Student: What is the target, and where does the binder sit?

Tutor: It is an SMI1/KNR4 family protein from Streptomyces. The site spans strands, a helical stretch and several charged loops. The effects on binding discussed here, like the structures, are computed rather than measured.

Student: The target sequence is MTIDHVQDVISMLGPPQGAHADPEAWRTLEDRLGLRLPDSFKALTDMYAPVQLNEHLFLEHPATARWNLGASMDSTIAAFRRSRSAEREGHLFGGPDGLVPLLGTDRGEYLFFASGATSGGERLVASNGDEPVLYDYRVDFAEWLHRYLIGEPMFGPGSEAFYEGPVVLESMSLKEGDEVRVWYGPDRGM

The starting binder, a nanobody numbered sequentially along its chain, is QVQLVESGGGSVQAGGSLRLSCAASGSTSRINLMGWYRQAPGKQRELVAAISKRGRTEYADFVKGRFTISRDNAKNTVYLQMNSLKPEDTAVYYCKANAPLGEGSFAFDAYWGQGTQVTVSS

Computed backbone of the complex, before any changes:
């Protein structure tokens, strides 16, 4: 039996709401980045984004005008390229060989993707925003997100953010003045 | 531009209590997450507690229910009630506020206070 971490995330977030399957948006983004993004990241993003999880983690979508993933990637890459902090030391940001940001949190944490074509595999690289160091996670995105949601320290040591009860999902307004919708994932027996 | 001003630090005997306050001023409308960190001499700065705009809280394991974070959004002020203080709690306590840059960026403006000393004597 093959374990599917996408299903583990769905079991915590509930059925997809407002799914936005847009293969052309993904192709356009990947062409511009010069790399392929993880399949589980694209799938979960299509199922739920744009969405805020537990008031903390933000998922954005490449097909929406507001909360646009590609725009957020570009701006974040530009910001990290300008930085002279220790986090930047020894790392490339953007491009097929560099770190590409997938998401951020309201704590100033970032999750990056490295394709690993020349280094022996894909990896996720996390910044907790408080320390001048990056943390490697050699798991796919769905596994990373599931472990984050169950309270593991997925932004480096001491970064665990455990929330008792169902995951809280919040819509990210696509137009100014749109009503914010809040809903809950399934009861986890916690 | 955001300024954070901590208050309420000081000296107390073990078992005592202190209440820290952190008031944000300036361009505060975008502040989402606020929290408290601490740093003892020779140690790394560590999270103590954080609270979101809608009131979801997060506490470090060493708090063990002794500290409570709360927030008054109308005053842009966060509080840390510290009970059952131990000598190990002696540190400089820093307020932090995060303000996302908005749509089209994952980046955040992070703002720190100057710190307030807490000293717990046995």
């Amino acid at each position: 039996m093959t374990i599917d971490h996408v299903q583990d995330v769905i079991s915590m977030l509930g059925p997809p709401q407002g799914a936005h399957a847009d293969p052309e948006a993904w192709r356009t983004l990947e062409d511009r980045l010069g790399l392929r993004l993880p399949d589980s990241f694209k799938a979960l993003t299509d199922m739920y984004a744009p969405v805020q999880l537990n008031e903390h983690l933000f998922l954005e979508h490449p097909a929406t005008a507001r909360w646009n993933l590609g725009a957020s990637m570009d701006s974040t890459i530009a910001a990290f390229r300008r930085s002279r902090s220790a986090e930047r030391e020894g790392h490339l940001f953007g491009g097929p060989d560099g770190l590409v940001p997938l998401l951020g949190t309201d704590r100033g944490e970032y999750l990056f993707f490295a394709s690993g074509a020349t280094s022996g595999g894909e990896r996720l690289v996390a910044s907790n925003g408080d320390e001048p160091v990056l943390y490697d996670y050699r798991v796919d995105f769905a596994e990373w997100l599931h472990r984050y949601l169950i309270g593991e320290p997925m932004f480096g040591p001491g970064s665990e953010a455990f929330y008792e009860g169902p995951v809280v999902l919040e819509s990210m307004s696509l137009k100014e003045g749109d009503e914010v919708r809040v809903w809950y994932g399934p009861d986890r027996g916690m | 531009q955001v300024q954070l001003v901590e208050s309420g630090g000081g000296s107390v005997q073990a078992g005592g209590s202190l209440r820290l306050s952190c008031a944000a001023s300036g361009s505060t409308s975008r502040i989402n997450l606020m929290g408290w960190y601490r740093q003892a001499p020779g140690k790394q700065r560590e999270l103590v507690a954080a609270i979101s705009k809608r009131g979801r809280t997060e506490y470090a394991d060493f708090v063990k229910g002794r500290f409570t974070i709360s927030r008054d959004n109308a005053k842009n002020t966060v509080y840390l009630q510290m009970n059952s203080l131990k000598p190990e709690d002696t540190a400089v306590y820093y307020c932090k506020a995060n303000a996302p840059l908005g749509e089209g960026s994952f980046a955040f403006d992070a703002y720190w206070g100057q710190g307030t000393q807490v000293t717990v004597s046995s």

Each variant is compared with the best design so far, the template. Is Phe106Arg/Phe108Ser, in CDR3, a stronger binder than the start?

Tutor: No, it is predicted to be weaker. Binder Phe106 nestles among the target's Leu69, Pro101, Leu103 and Tyr110, while binder Phe108 lies against target Phe58, Thr105 and Asp106. The variant has no reliable pose; polar side chains probably suit this largely hydrophobic patch poorly.

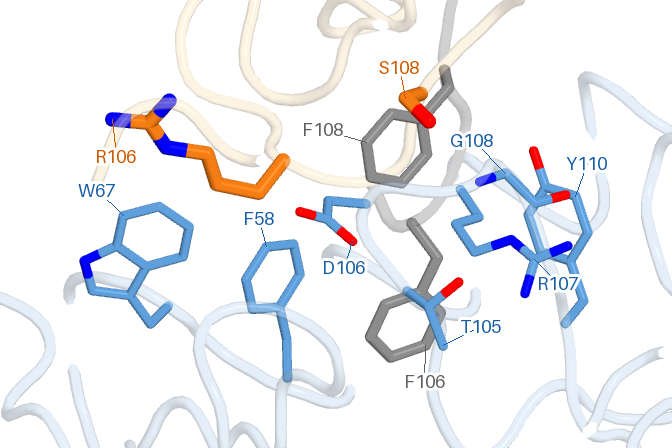
Phe106Arg/Phe108Ser is overlaid on the earlier pose near target Phe58 and Tyr110, with old side chains gray, new ones orange and target residues blue. The close-ups each come from a single predicted structure, whose polar contacts are dashed; the discussion ignores those that don't recur across predictions.

Student: Would Leu33Ala, in CDR1, strengthen the grip?

Tutor: Yes, predicted binding strengthens greatly. Leucine touches target Asp106 and Arg107, alanine only Asp106. Elsewhere, binder Ala50, Arg56 and Trp112 gain contacts with target Arg107, Asn54 and Asp130 respectively, so the smaller residue may let the surfaces settle closer. This becomes the template.

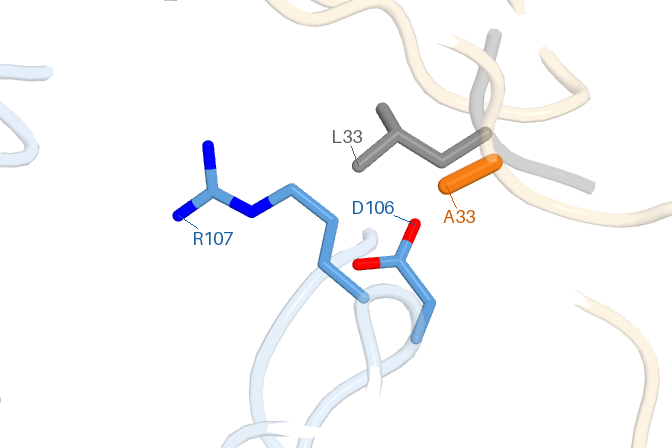
Leu33Ala is shown beside target Asp106 and Arg107.

Student: True or false: Gly104Trp, in CDR3, would cost some binding.

Tutor: True, much is lost in the prediction. Glycine only grazes the target around Trp67. Tryptophan rests against target Arg66, but binder Trp112 loses target Asp130. The contacts don't fully explain so large a drop.

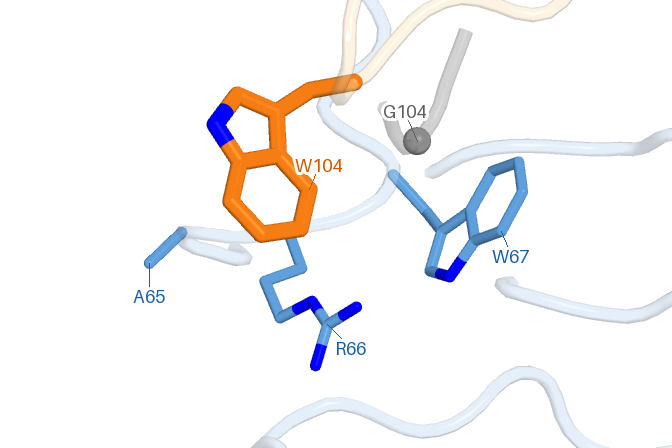
Gly104Trp is shown with target Ala65, Arg66 and Trp67.

Student: Is Phe108Ile a stronger binder than the template?

Tutor: No, it is modelled as weaker. The backbone hydrogen bond to target Tyr110 survives, but isoleucine touches target Gly108 instead of Phe58, Thr105 and Asp106. A branched side chain apparently cannot cover the same surface as the flat ring.

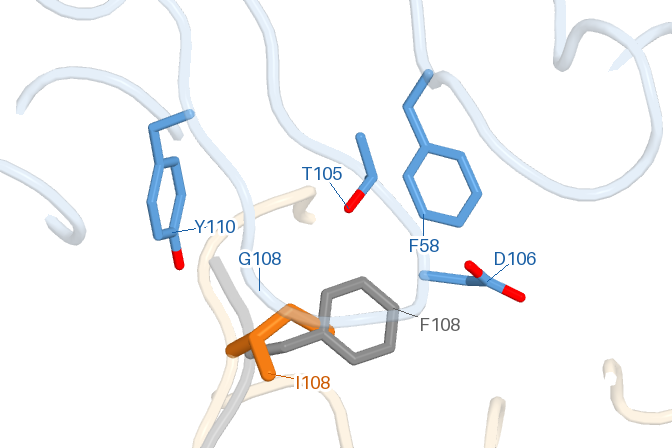
Phe108Ile is shown among target Phe58, Thr105, Asp106, Gly108 and Tyr110.

Student: Would Asn98His/Glu103Gln, both in CDR3, tighten the hold?

Tutor: No, the computed hold is far weaker. Histidine keeps asparagine's hydrogen bond to the backbone of target Arg107 but loses target Asp106. Neutral glutamine gives up glutamate's salt bridge with target Arg66. Either swap could be responsible.

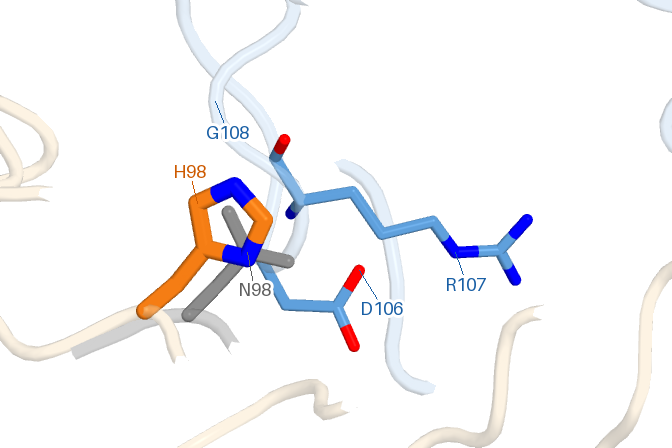
Asn98His is shown beside target Asp106, Arg107 and Gly108.

Student: True or false: Ser105Gly/Phe108Tyr would sacrifice some binding.

Tutor: True, a large loss is predicted. Where serine only brushes the target, glycine makes a backbone hydrogen bond to its Glu60. Tyrosine keeps target Phe58, Asp106 and Tyr110 but loses Thr105. Its hydroxyl may fit poorly, though neither swap is isolated.

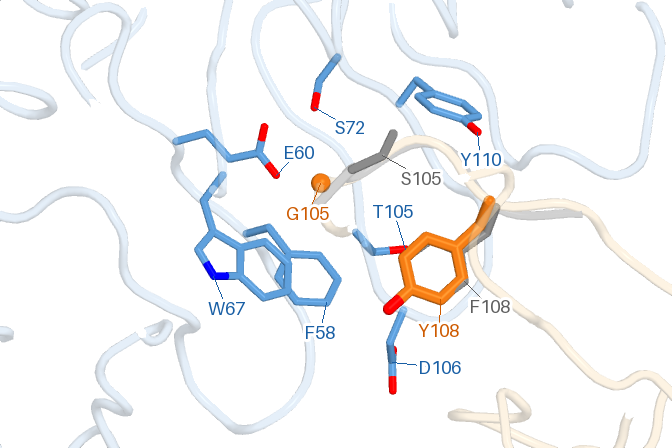
Ser105Gly/Phe108Tyr is shown near target Phe58, Glu60, Thr105 and Tyr110.

Student: Does Ser52Leu, in CDR2, make a stronger binder?

Tutor: No, it is expected to be much weaker. Serine hydrogen-bonds to target Glu55; leucine cannot, and leans on target Arg107 instead. Binder Arg56 also loses target Asn54 and Glu55, suggesting that the bulk disturbs this polar cluster.

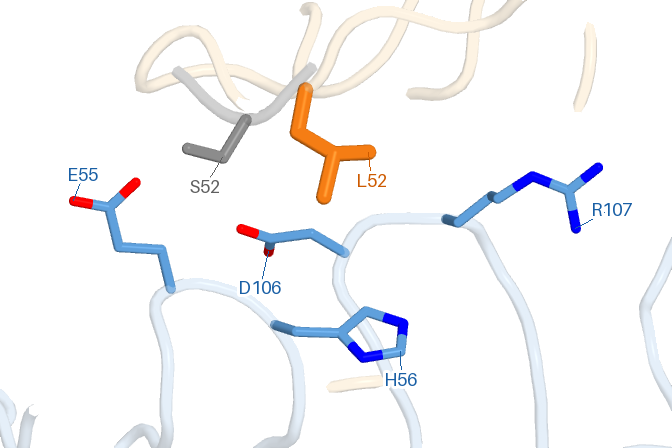
Ser52Leu is shown near target Glu55 and Arg107.

Student: Would Lys96Asp/Gly104Ser, in CDR3, improve the grip?

Tutor: No, it sharply weakens the predicted grip, and no dependable pose emerges. Binder Lys96 forms a salt bridge with target Asp130 and a hydrogen bond to the backbone of target Arg107. Aspartate would probably repel Asp130, although the serine may contribute too.

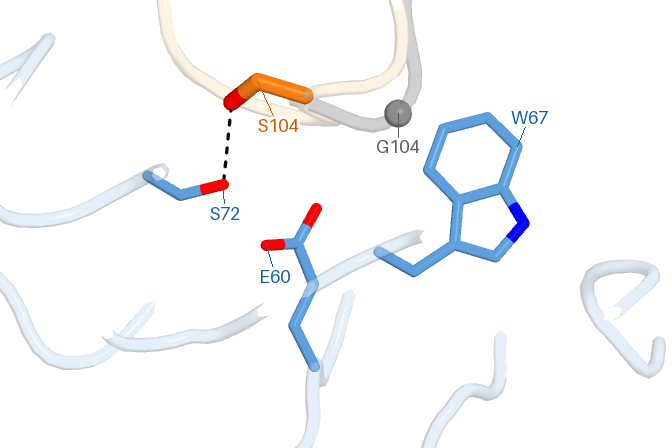
Gly104Ser is shown with target Glu60, Trp67 and Ser72.

Student: True or false: Ala33Lys/Leu101Ser would give up some binding.

Tutor: True, modelled binding falls steeply. Lysine adds a salt bridge with target Asp106 but brings its positive charge near target Arg107, which binder Ala50 no longer touches. In CDR3, serine loses leucine's faint contact with target Ser75 and Ala79. Crowding at position 33 would fit the earlier alanine result, but the swaps can't be separated.

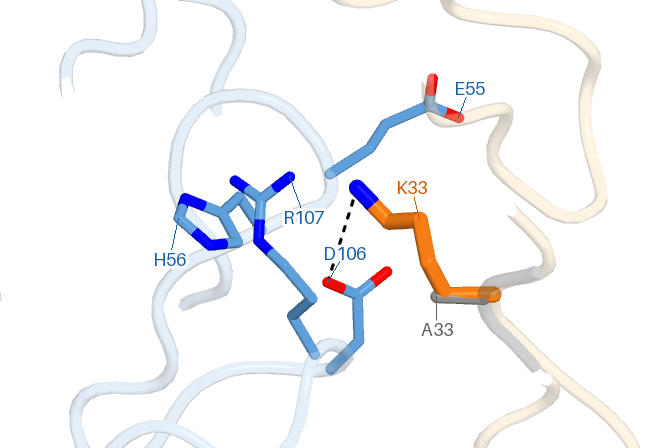
Ala33Lys is shown beside target Asp106 and Arg107.

Student: Is Asn98Leu a stronger binder than the template?

Tutor: No, far weaker by prediction. Leucine touches target Arg107 and Gly108 but loses Asp106 and the hydrogen bond to Arg107's backbone. Binder Phe108 also loses target Thr105. Since the histidine variant also loses Asp106, asparagine's shape may matter alongside its polarity.

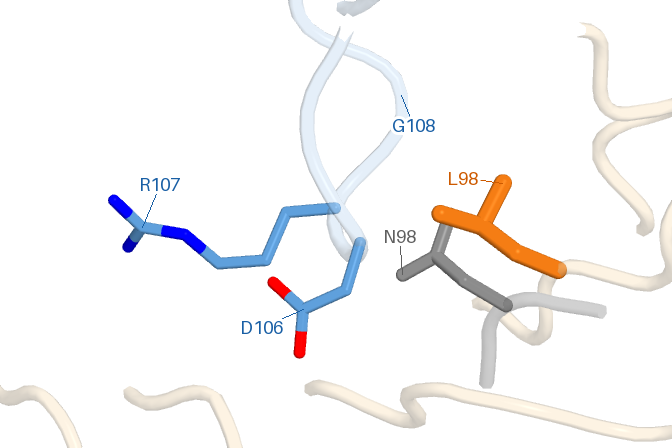
Asn98Leu is shown with target Asp106, Arg107 and Gly108.

Student: Would Arg56Ser, in CDR2, strengthen the hold?

Tutor: No, it greatly weakens the computed hold. Arginine stretches across target Asn54, Glu55 and Tyr163, whereas serine reaches only Glu55. Length probably matters, and positive charge may suit these acidic surroundings.

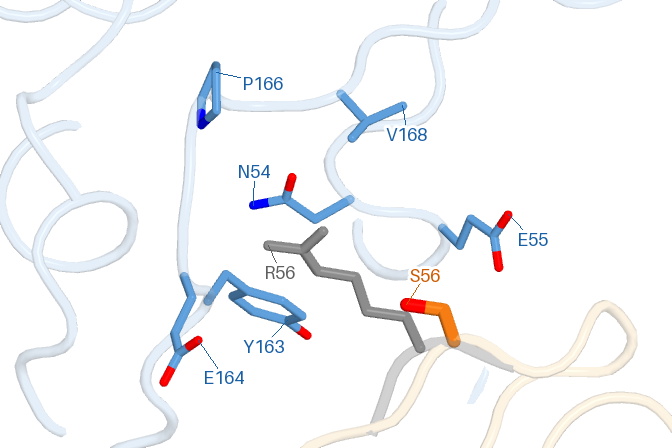
Arg56Ser is shown near target Asn54, Glu55 and Tyr163.

Student: True or false: Gly104Tyr/Ser105Gly would cost binding.

Tutor: False; it gains predicted binding. Both original residues only skim the target. Tyrosine now lies against target Arg66 and Trp67 and hydrogen-bonds to Arg66, a bond not seen with tryptophan. Glycine stays peripheral but may help the loop bend. The credit belongs to the pair, and both enter the template.

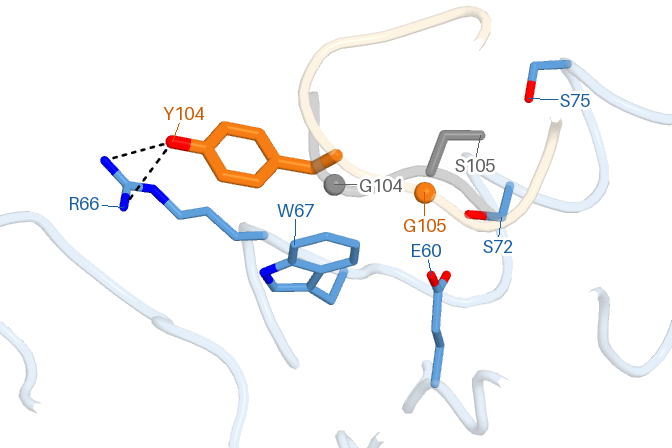
Gly104Tyr/Ser105Gly is shown near target Glu60, Arg66, Trp67 and Ser72.

Student: Is Arg54Phe/Asn98Lys a stronger binder?

Tutor: No, it is predicted to be much weaker, with no trustworthy pose. In CDR2, phenylalanine cannot replace arginine's salt bridges with target Glu55 and Glu170. Lysine would put positive charge where asparagine meets target Arg107. Both plausibly hurt.

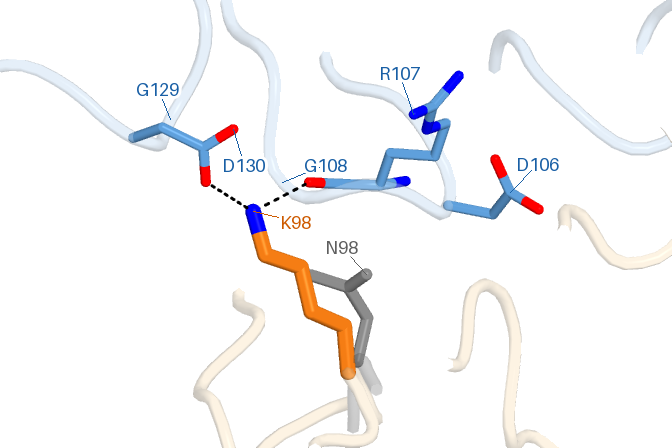
Asn98Lys is shown near target Asp106, Arg107 and Asp130.

Student: Would Leu101Tyr firm up the grip?

Tutor: No, the modelled grip weakens greatly. Either side chain merely grazes target Ala79. In the binder's framework, Tyr37 gains contact with target Asp130, while Gln44 loses a hydrogen bond to target Tyr135. These shifts don't readily account for the drop.

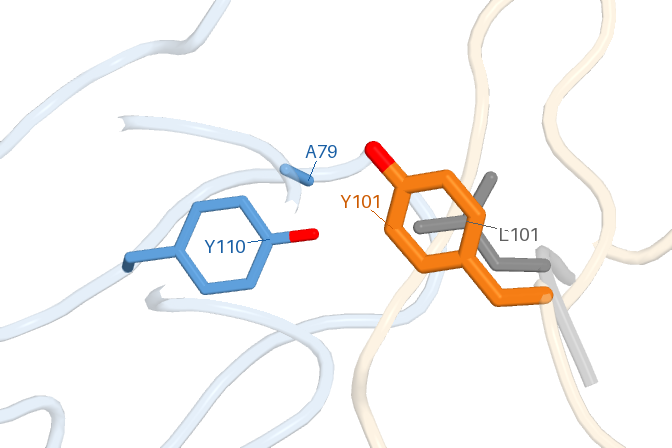
Leu101Tyr is shown with target Ala79 and Tyr110.

Student: True or false: Glu58Ser, in CDR2, would lose some binding.

Tutor: False; computed binding improves. Glutamate has a salt bridge with target Arg107 and touches target Ala161; serine instead sits against target Phe162. Some hydrogen bonds vanish elsewhere, but binder Ala33 now touches Arg107, and binder Tyr37 hydrogen-bonds to target Arg107 and Asp130. Releasing the arginine may let it find better partners. The template takes this swap.

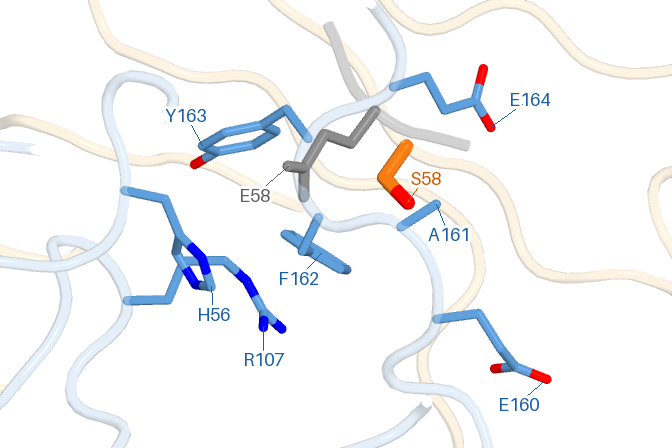
Glu58Ser is shown near target Arg107, Ala161 and Phe162.

Student: Is Gly55Thr/Phe106Leu a stronger binder than that template?

Tutor: No, it is expected to be weaker. In CDR2, threonine skims target Glu55 just as glycine does. Leucine keeps part of phenylalanine's pocket but loses target Leu69, Pro101, Leu102 and Tyr110, plus a backbone hydrogen bond to Glu60. Binder Tyr104 also loses its hydrogen bond to target Arg66. An underfilled pocket is the likely cause, though unproven.

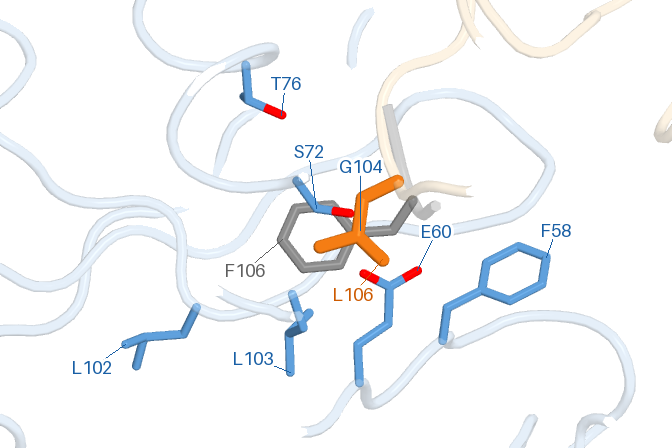
Phe106Leu is shown among target Phe58, Glu60, Ser72 and Leu103.

Student: Which design comes out best overall?

Tutor: The one carrying Leu33Ala/Glu58Ser/Gly104Tyr/Ser105Gly, predicted to bind far better than the start, with a confidently modelled interface.

Its sequence is QVQLVESGGGSVQAGGSLRLSCAASGSTSRINAMGWYRQAPGKQRELVAAISKRGRTSYADFVKGRFTISRDNAKNTVYLQMNSLKPEDTAVYYCKANAPLGEYGFAFDAYWGQGTQVTVSS

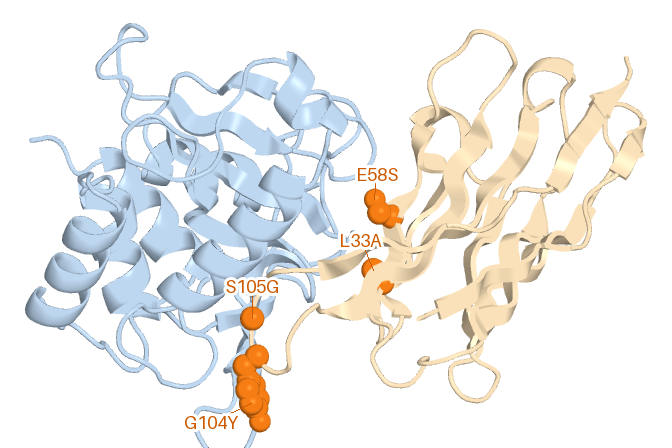
The final complex shows the target in pale blue, the binder in pale orange and the side chains that differ from the start as orange spheres.

Student: So what does this target want from a binder?

Tutor: The predictions favor phenylalanines at binder positions 106 and 108, covering the hydrophobic patch around target Phe58 and Tyr110. Around them, they favor specific polar partners: binder Ser52, Arg54 and Arg56 at target Glu55, binder Lys96 at target Asp130, and binder Asn98 at the backbone of target Arg107. The evidence for Arg54, Lys96 and Phe106 comes only from paired swaps.

Near target Arg107, they favor small side chains, alanine at binder position 33 and serine at 58, even at the price of a salt bridge. By target Arg66, they favor binder Tyr104 together with Gly105.

They argue against replacing either phenylalanine, shortening Arg56, putting leucine in place of Ser52 or Asn98, or adding bulk such as Trp104 or Tyr101 simply because a position makes little contact.